Researcher: The target is a fibronectin type III domain-containing protein from Paenibacillus larvae: MTLKWTPYDFDEKQVEPNYNVYRDGVIAKGVHKPFTTIESLQPNTEYAFKVSAADDNWGDLQFSDEIKVKTK

The starting antibody Fv, with heavy (HC) and light (LC) chains each numbered sequentially, is: VH: EVQLVESGGGLVQPGGSLRLSCAASGFTVSTYRIHWVRQAPGKGLEWVASILARRGSTYYADSVKGRFTISADTSKNTAYLQMNSLRAEDTAVYYCARRAYEGATALEYWGQGTLVTVSS VL: DIQMTQSPSSLSASVGDRVTITCRASQSIADFLAWYQQKPGKAPKLLIYSATSLQSGVPSRFSGSRSGTDFTLTISSLQPEDFATYYCQQYFNGILTFGQGTKVEIK

The predicted pose of the binder on its target:
């Protein structure tokens, strides 16, 4: 499954964009792009995803709205 | 060539203070997060604190919070660890370290360390 | 507080042995894990970052793997220069935590 979001406007001092991807409130992965592939999901299952823009030390700066999706 | 050189270690009594320096070369100290990591004699590694000076961003381990202050002086290309209210358990070799350029990279560059001994 | 439990604390091995060292995180840290090698009197050296990625200049006999909150460093064929102490370290969410270390000694 591919998850996409609106890029965060990082200030000029942050060299590389960092995003923390949360699945059902638990950190799933860190990525540098405003999209990712989520693997190993159960079929016909609802998941809640939330993404944060993160600082250079992977600390959460600002969270997205939660999005709920149901796999097929 | 990236280099980090620690200095300022020594013998100090409990309750005393000491300031460590991490002199950087080959890069601008304010643009990278600088970490302090310590190692008690015969013991493992313990992370202490970090600073990204251009953002004013600092983090501290619970064991040192309120007693240690990390800072940087860009004009001297040097990071500092001010250690106050020192205890015997603060005795260690103190390393400064830096991540590689990419944000997800762990600590790639390390200094040689400076010894702090807290003893009566 | 994220705690890293590393095991074993020490092991004895011969040149050519396959060596496996494990770390367990007390909560999910995704792939935010590194492995370091340290020899006596020296600063640590980075081996693995992002749980499985080999640092430039590190021999391919070193590898990292992840299963949930369990992380493994493997040395496929131990060499004389690999006798050292190894540390895992998590770097999620601004606070860094090292495992207790694993000393690999010559048998």
């Amino acid at each position: 499954m591919t998850l996409k979001w609106t890029p965060y406007d990082f200030d000029e001092k942050q060299v590389e964009p960092n995003y923390n991807v949360y699945r059902d409130g638990v950190i799933a992965k860190g990525v540098h792009k405003p999209f990712t592939t989520i693997e190993s999901l159960q079929p016909n299952t609802e998941y809640a995803f939330k993404v944060s823009a993160a600082d250079d030390n992977w600390g959460d700066l600002q969270f997205s709205d939660e999005i709920k999706v149901k796999t097929k | 060539e990236v280099q980090l050189v620690e200095s300022g270690g020594g013998l100090v009594q409990p309750g005393g203070s000491l300031r460590l320096s991490c002199a950087a070369s080959g890069f601008t100290v304010s643009t990278y997060r600088i970490h302090w990591v310590r190692q008690a004699p015969g013991k493992g590694l313990e992370w202490v604190a970090s600073i990204l000076a251009r953002r004013g961003s600092t983090y501290y381990a619970d064991s040192v919070k309120g007693r240690f202050t990390i800072s940087a002086d860009t004009s001297k290309n040097t990071a500092y660890l001010q250690m106050n209210s020192l205890r015997a358990e603060d005795t260690a070799v103190y390393y400064c370290a830096r991540r590689a350029y990419e944000g997800a990279t762990a600590l790639e560059y390390w200094g040689q360390g400076t010894l702090v001994t807290v003893s009566s | 507080d994220i705690q890293m439990t590393q095991s074993p604390s020490s092991l004895s091995a011969s040149v050519g042995d396959r060596v496996t060292i494990t770390c367990r995180a007390s909560q999910s840290i995704a792939d935010f894990l590194a492995w370091y090698q340290q020899k006596p009197g020296k600063a640590p050296k980075l081996l693995i970052y992002s749980a499985t990625s080999l640092q430039s200049g590190v021999p391919s006999r070193f590898s990292g793997s992840r299963s949930g909150t369990d992380f493994t460093l493997t040395i496929s064929s131990l060499q004389p220069e690999d006798f050292a102490t190894y540390y895992c370290q998590q770097y999620f969410n601004g606070i860094l935590t090292f495992g207790q270390g694993t000393k690999v000694e010559i048998k």

Modeller: All structures and binding effects here are inferred by computation, not observed.

Researcher: The first step is HC T105P + LC S28A. T105 has no steady target contact, while S28 hydrogen-bonds to the backbone of target I27. With only these differences, would binding stay the same?

Modeller: No, it is predicted to increase, making this the template, the design that further edits build on. P105 packs against target W58, and A28 only brushes target V26 and I27. Proline against an aromatic ring may outweigh the lost hydrogen bond.

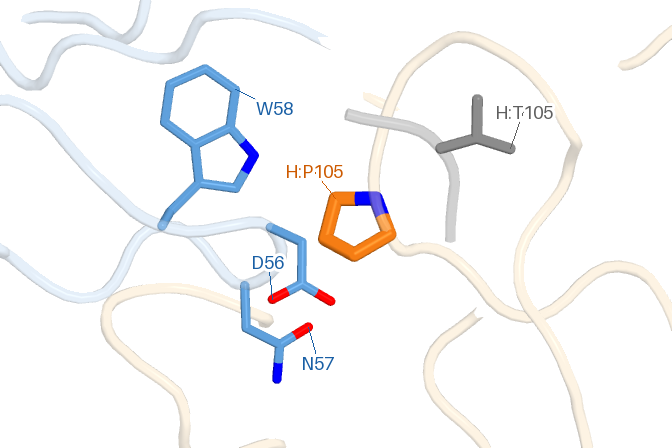
HC T105P near target D56, N57 and W58, with the old side chain gray, the new one orange and the target blue. Only one of the repeated predictions is pictured each time, with dashes for its possible hydrogen bonds; the discussion ignores those that don't recur across predictions.

Researcher: In HC Y59T + LC Y91W, Y59 starts out hydrogen-bonded to target D55, and Y91 against target W58. Does the variant hold on as well?

Modeller: No, its predicted hold is far worse, and we keep the template. No reliable pose emerges, so contacts cannot explain why.

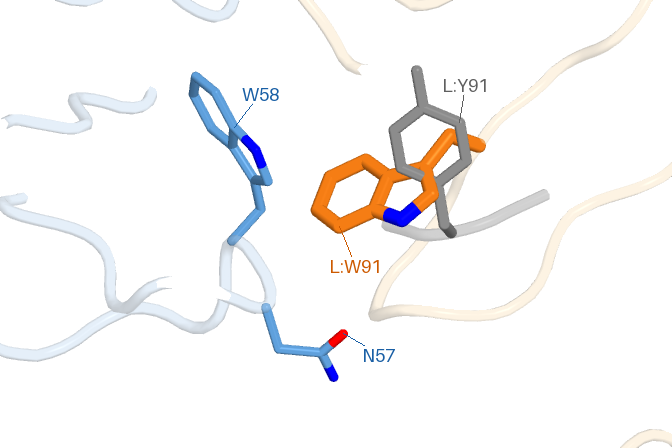
LC Y91W near target N57 and W58.

Researcher: Does HC Y59T + HC A104L + LC Y91H + LC N93R hold more tightly? Besides those two tyrosines, it replaces A104, which has no steady contact, and N93, which bonds backbone to backbone with target W58.

Modeller: Seemingly yes, in the prediction, and this becomes the template. L104 packs on target G30 and W58. R93 hydrogen-bonds to target Y22 and the W58 backbone, and forms a salt bridge with D60. T59 and H91 make little or no contact. The longer side chains at 104 and 93 probably help, though neither is isolated. Y59T is evidently tolerable here, casting suspicion on Y91W earlier.

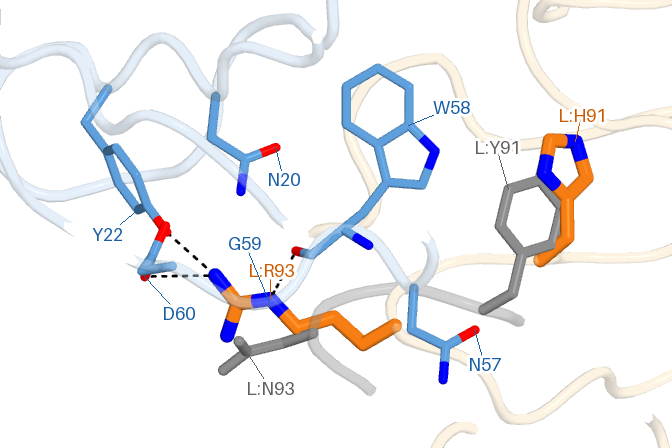
LC N93R + LC Y91H near target Y22, W58 and D60.

Researcher: Take HC L52Y + HC G103A. L52 rests on target V15 and D56, and the G103 backbone hydrogen-bonds to target H32. Tighter, looser or the same?

Modeller: Looser, as modelled, so the template stays. Y52 keeps the packing and bonds to the backbone of target K13, but A103 loses the H32 bond, and HC R54 and LC R93 each lose a hydrogen bond. The larger residues may nudge the loops out of place.

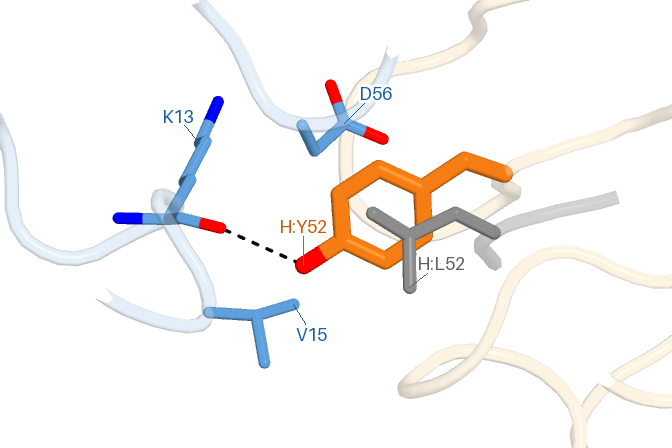
HC L52Y near target K13, V15 and D56.

Researcher: Suppose we introduce HC L52I + LC I29S, replacing that leucine and an isoleucine that grazes target I27. What happens?

Modeller: Binding is expected to weaken greatly, so both are dropped. Their own contacts hardly change, but HC G103 lets go of target H32, and LC A30 of target A28. Isoleucine's different branching, or lost hydrophobic support beneath CDR-L1, could be responsible.

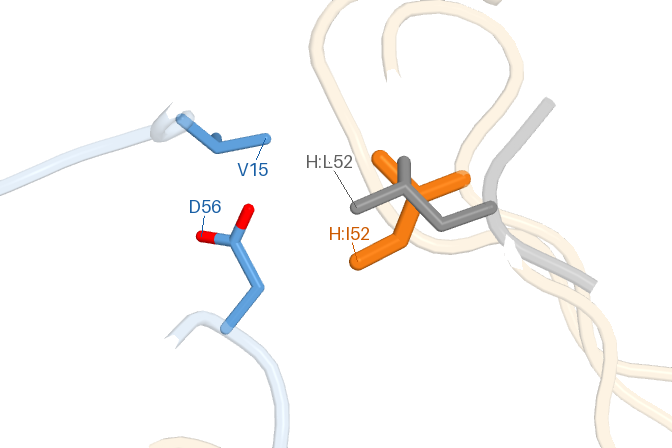
HC L52I near target V15 and D56.

Researcher: Now HC R54E + HC R55Y. R54 bonds to the backbone of target E12 and K13. R55 forms salt bridges with target D11 and D56 and also contacts K13 and Q14. How does this compare with the template?

Modeller: Predicted binding is far weaker, with no dependable pose, and the template stands. Removing two positive charges and adding a negative one probably suits these acidic loops poorly.

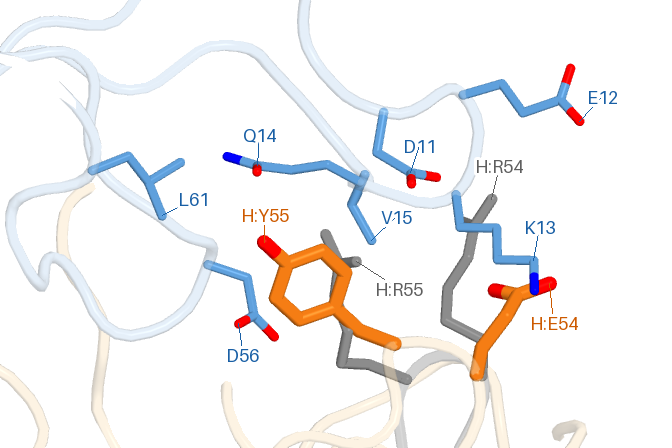
HC R54E + HC R55Y near target D11, E12, K13 and D56.

Researcher: Would binding be unchanged by HC T59D + HC G103F + HC L104M + LC G94P? T59 brushes target N57, G103 bonds to target H32, L104 covers target G30 and W58, and G94 pairs backbones with target N57.

Modeller: No, it is computed to fall sharply, so none is kept. The pose is too uncertain to assign blame, though proline lacks a backbone NH and both glycines may need their flexibility.

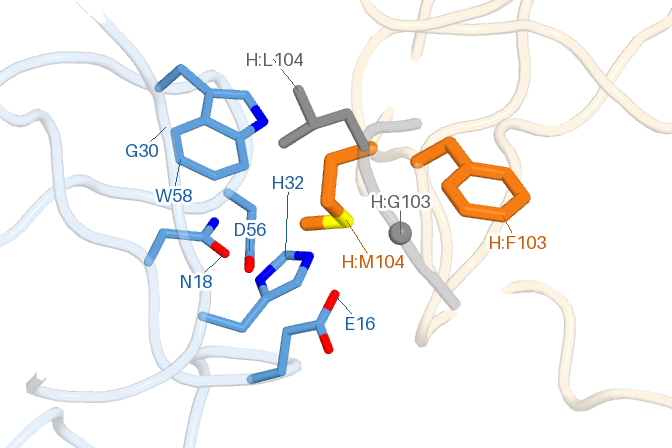
HC G103F + HC L104M near target G30, H32 and W58.

Researcher: HC R55W + HC Y101F + HC G103R + HC L104M changes three of those contact residues again, plus Y101, which skims target E16. Does it hold on as well?

Modeller: No, the modelled hold is much poorer, and we discard it. W55 retains only packing on target K13, F101 has no steady contact, R103 just grazes target H32, and M104 keeps target W58 but loses G30. The missing salt bridges and H32 bond are plausible causes.

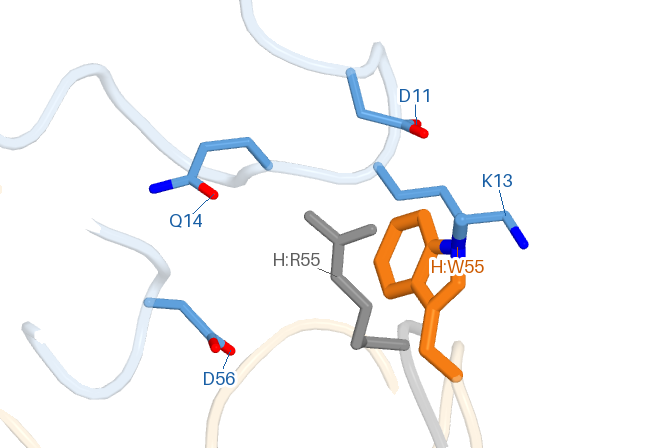
HC R55W near target D11, K13, Q14 and D56.

Researcher: Does LC A30Y + LC R93L grip more tightly? A30 lies against target I27, A28 and K29, and R93 engages target Y22, W58 and D60.

Modeller: Seemingly not; the predicted grip loosens greatly and no convincing pose appears, so the template holds. Tyrosine may crowd the target strand, and leucine cannot replace arginine's polar bonds.

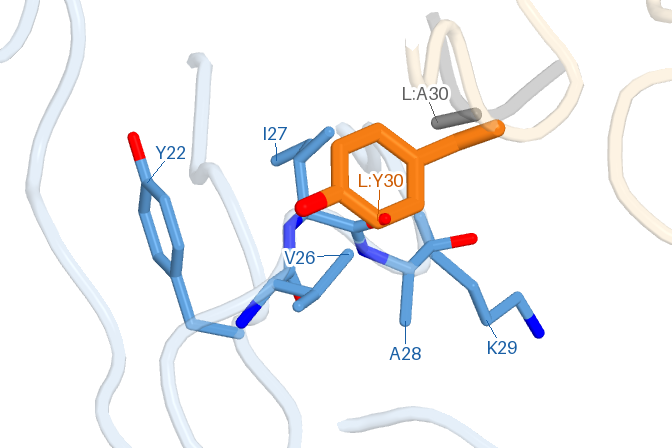
LC A30Y, laid onto the earlier pose, near target I27, A28 and K29.

Researcher: HC E108D shortens a CDR-H3 residue with no steady target contact. Your verdict?

Modeller: Tighter, by the prediction, and it becomes the template. D108 makes no steady contact either, but HC R33 and R99 gain contacts with target D56. Meanwhile HC R55 leaves D56, R99 leaves target E16, and LC R66 leaves target A28. The effect looks indirect, perhaps through repositioned arginines.

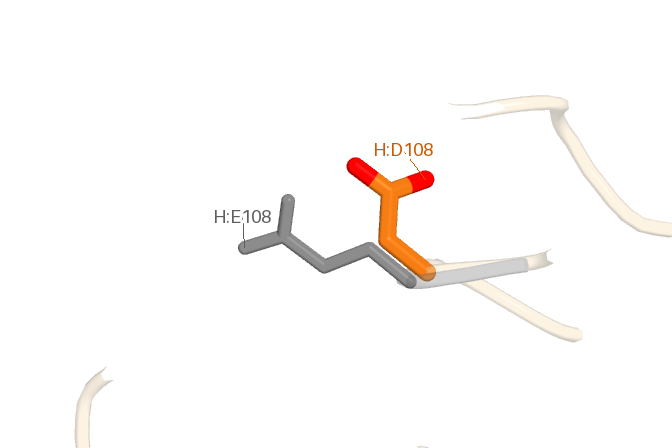
HC E108D, with no target residue close enough to draw.

Researcher: Suppose HC L52V alone replaces the leucine on target V15 and D56. What then?

Modeller: Binding would probably weaken greatly in the model, so leucine stays. V52 scarcely reaches either residue, HC R33 loses its salt bridge to target D56, and HC R54 loses its bonds to the target backbone. Together with the tyrosine and isoleucine variants, this suggests that both leucine's length and its shape matter.

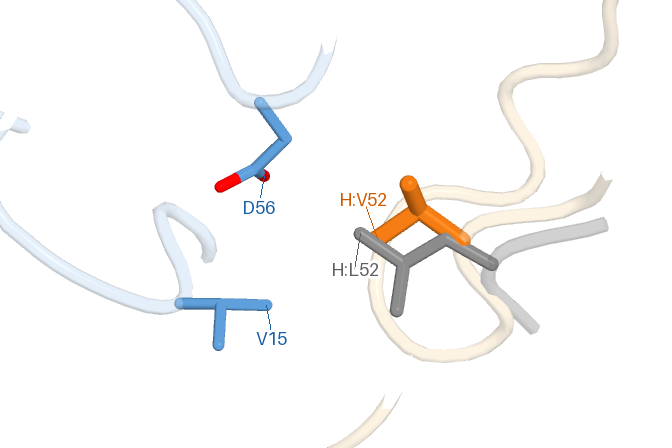
HC L52V near target V15 and D56.

Researcher: How does LC I29V + LC A30Q compare? I29 skims target I27, and A30 sits on target I27 through K29.

Modeller: It is predicted to bind much more weakly and is set aside. V29 remains peripheral. Q30 gains a hydrogen bond to target N20 but stops packing on A28, and HC R33 and R99 lose contacts with target D56. A larger residue at 30 may shift the whole binder, though I29V could contribute.

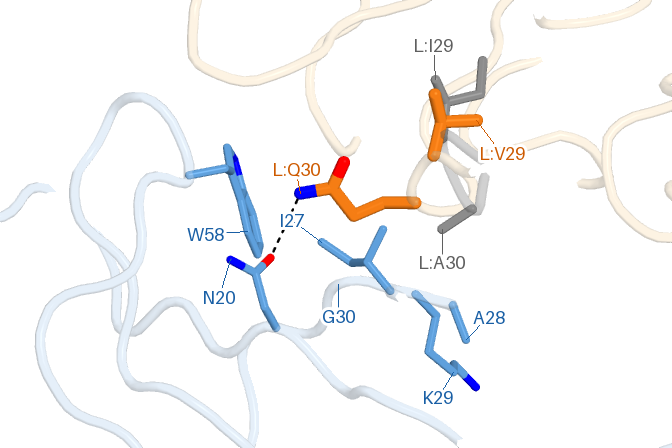
LC I29V + LC A30Q near target N20, I27, A28 and K29.

Researcher: R54 packs on target K13 and bonds to the E12 and K13 backbone. With HC R54L alone, would binding stay the same?

Modeller: Yes, about the same is expected, and the template is unchanged. L54 keeps the packing without the hydrogen bonds, while HC R99 loses some contact with target D56. R54's bonds therefore look dispensable, so their loss alone is unlikely to explain earlier declines.

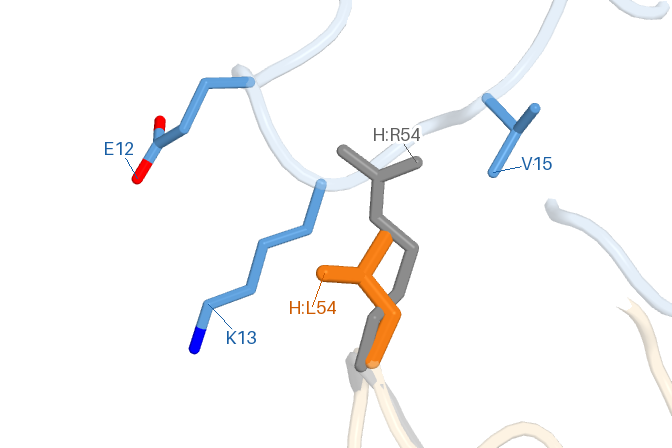
HC R54L near target E12, K13 and V15.

Researcher: Consider HC L52Y + HC R99Y + HC Y101F + HC L104I. At present L52 packs on target V15 and D56, R99 forms a salt bridge with D56, Y101 lies on V15 and E16, and L104 on G30 and W58. Does it hold on as well?

Modeller: No, far less well in the prediction, so we keep the template. With no credible pose, the lost charge at 99 and the bulk at 52 are only suspects.

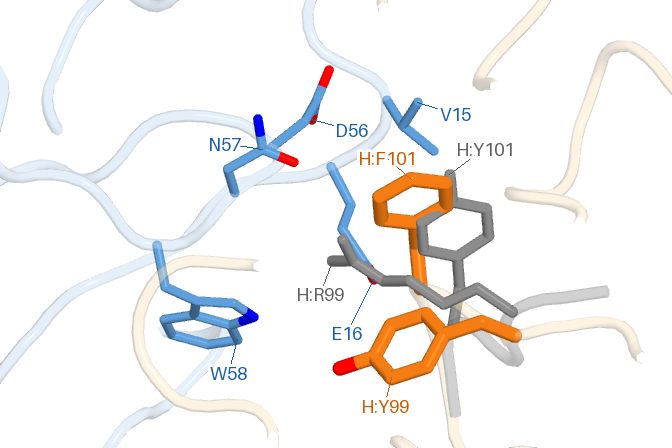
HC R99Y + HC Y101F near target V15, E16 and D56.

Researcher: T31, in CDR-H1, just reaches target V15. Does HC T31W hold more tightly?

Modeller: Seemingly not; the computed grip stays similar, and the edit is not kept. W31 does pack on target V15, but HC L52 and Y101 already do, so more coverage may add little.

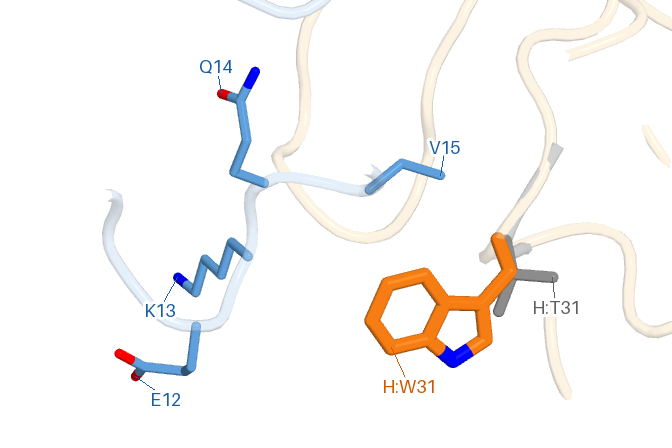
HC T31W near target K13, Q14 and V15.

Researcher: LC F92L replaces a ring resting on target I27. Tighter, looser or the same?

Modeller: About the same, as predicted, so F92 stays. L92 has no steady contact, and LC R93 loses a backbone bond to target N57. The ring's packing seems to matter little.

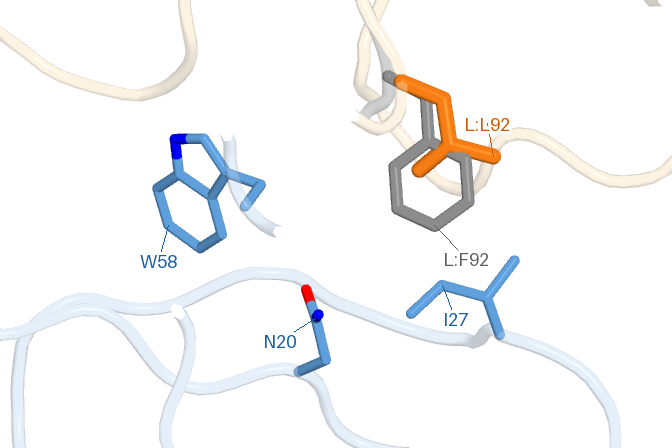
LC F92L near target N20, I27 and W58.

Researcher: Which design is best overall, and what does this target want?

Modeller: The best carries HC Y59T + A104L + T105P + E108D and LC S28A + Y91H + N93R. It has a confident modelled interface and is predicted to bind far better than the start: VH: EVQLVESGGGLVQPGGSLRLSCAASGFTVSTYRIHWVRQAPGKGLEWVASILARRGSTTYADSVKGRFTISADTSKNTAYLQMNSLRAEDTAVYYCARRAYEGLPALDYWGQGTLVTVSS VL: DIQMTQSPSSLSASVGDRVTITCRASQAIADFLAWYQQKPGKAPKLLIYSATSLQSGVPSRFSGSRSGTDFTLTISSLQPEDFATYYCQQHFRGILTFGQGTKVEIK

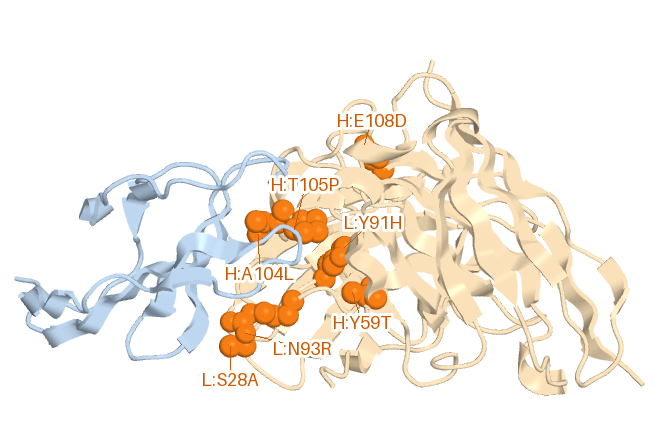
The final complex, with the target pale blue, the binder pale orange and side chains that differ from the start as orange spheres.

Modeller: The predictions favor arginines facing the target's aspartates: HC R33 and R99 at D56, HC R55 at D11, and LC R93 at D60. They favor nonpolar packing around target W58 from HC L104, HC P105 and LC F32, and leucine at HC 52 against target V15 and D56, with HC Y101 alongside.

Small residues appear to suit the close approaches: HC G103 at target H32, LC G94 at target N57, and LC A30 on the I27 to K29 strand. HC 31, HC 54 and LC 92 each tolerate a substitution, while HC 108 prefers aspartate to glutamate without steadily touching the target.

The predictions argue against shortening HC L52, enlarging those small residues, or removing the salt-bridging arginines, although the last two lessons rest on combined edits.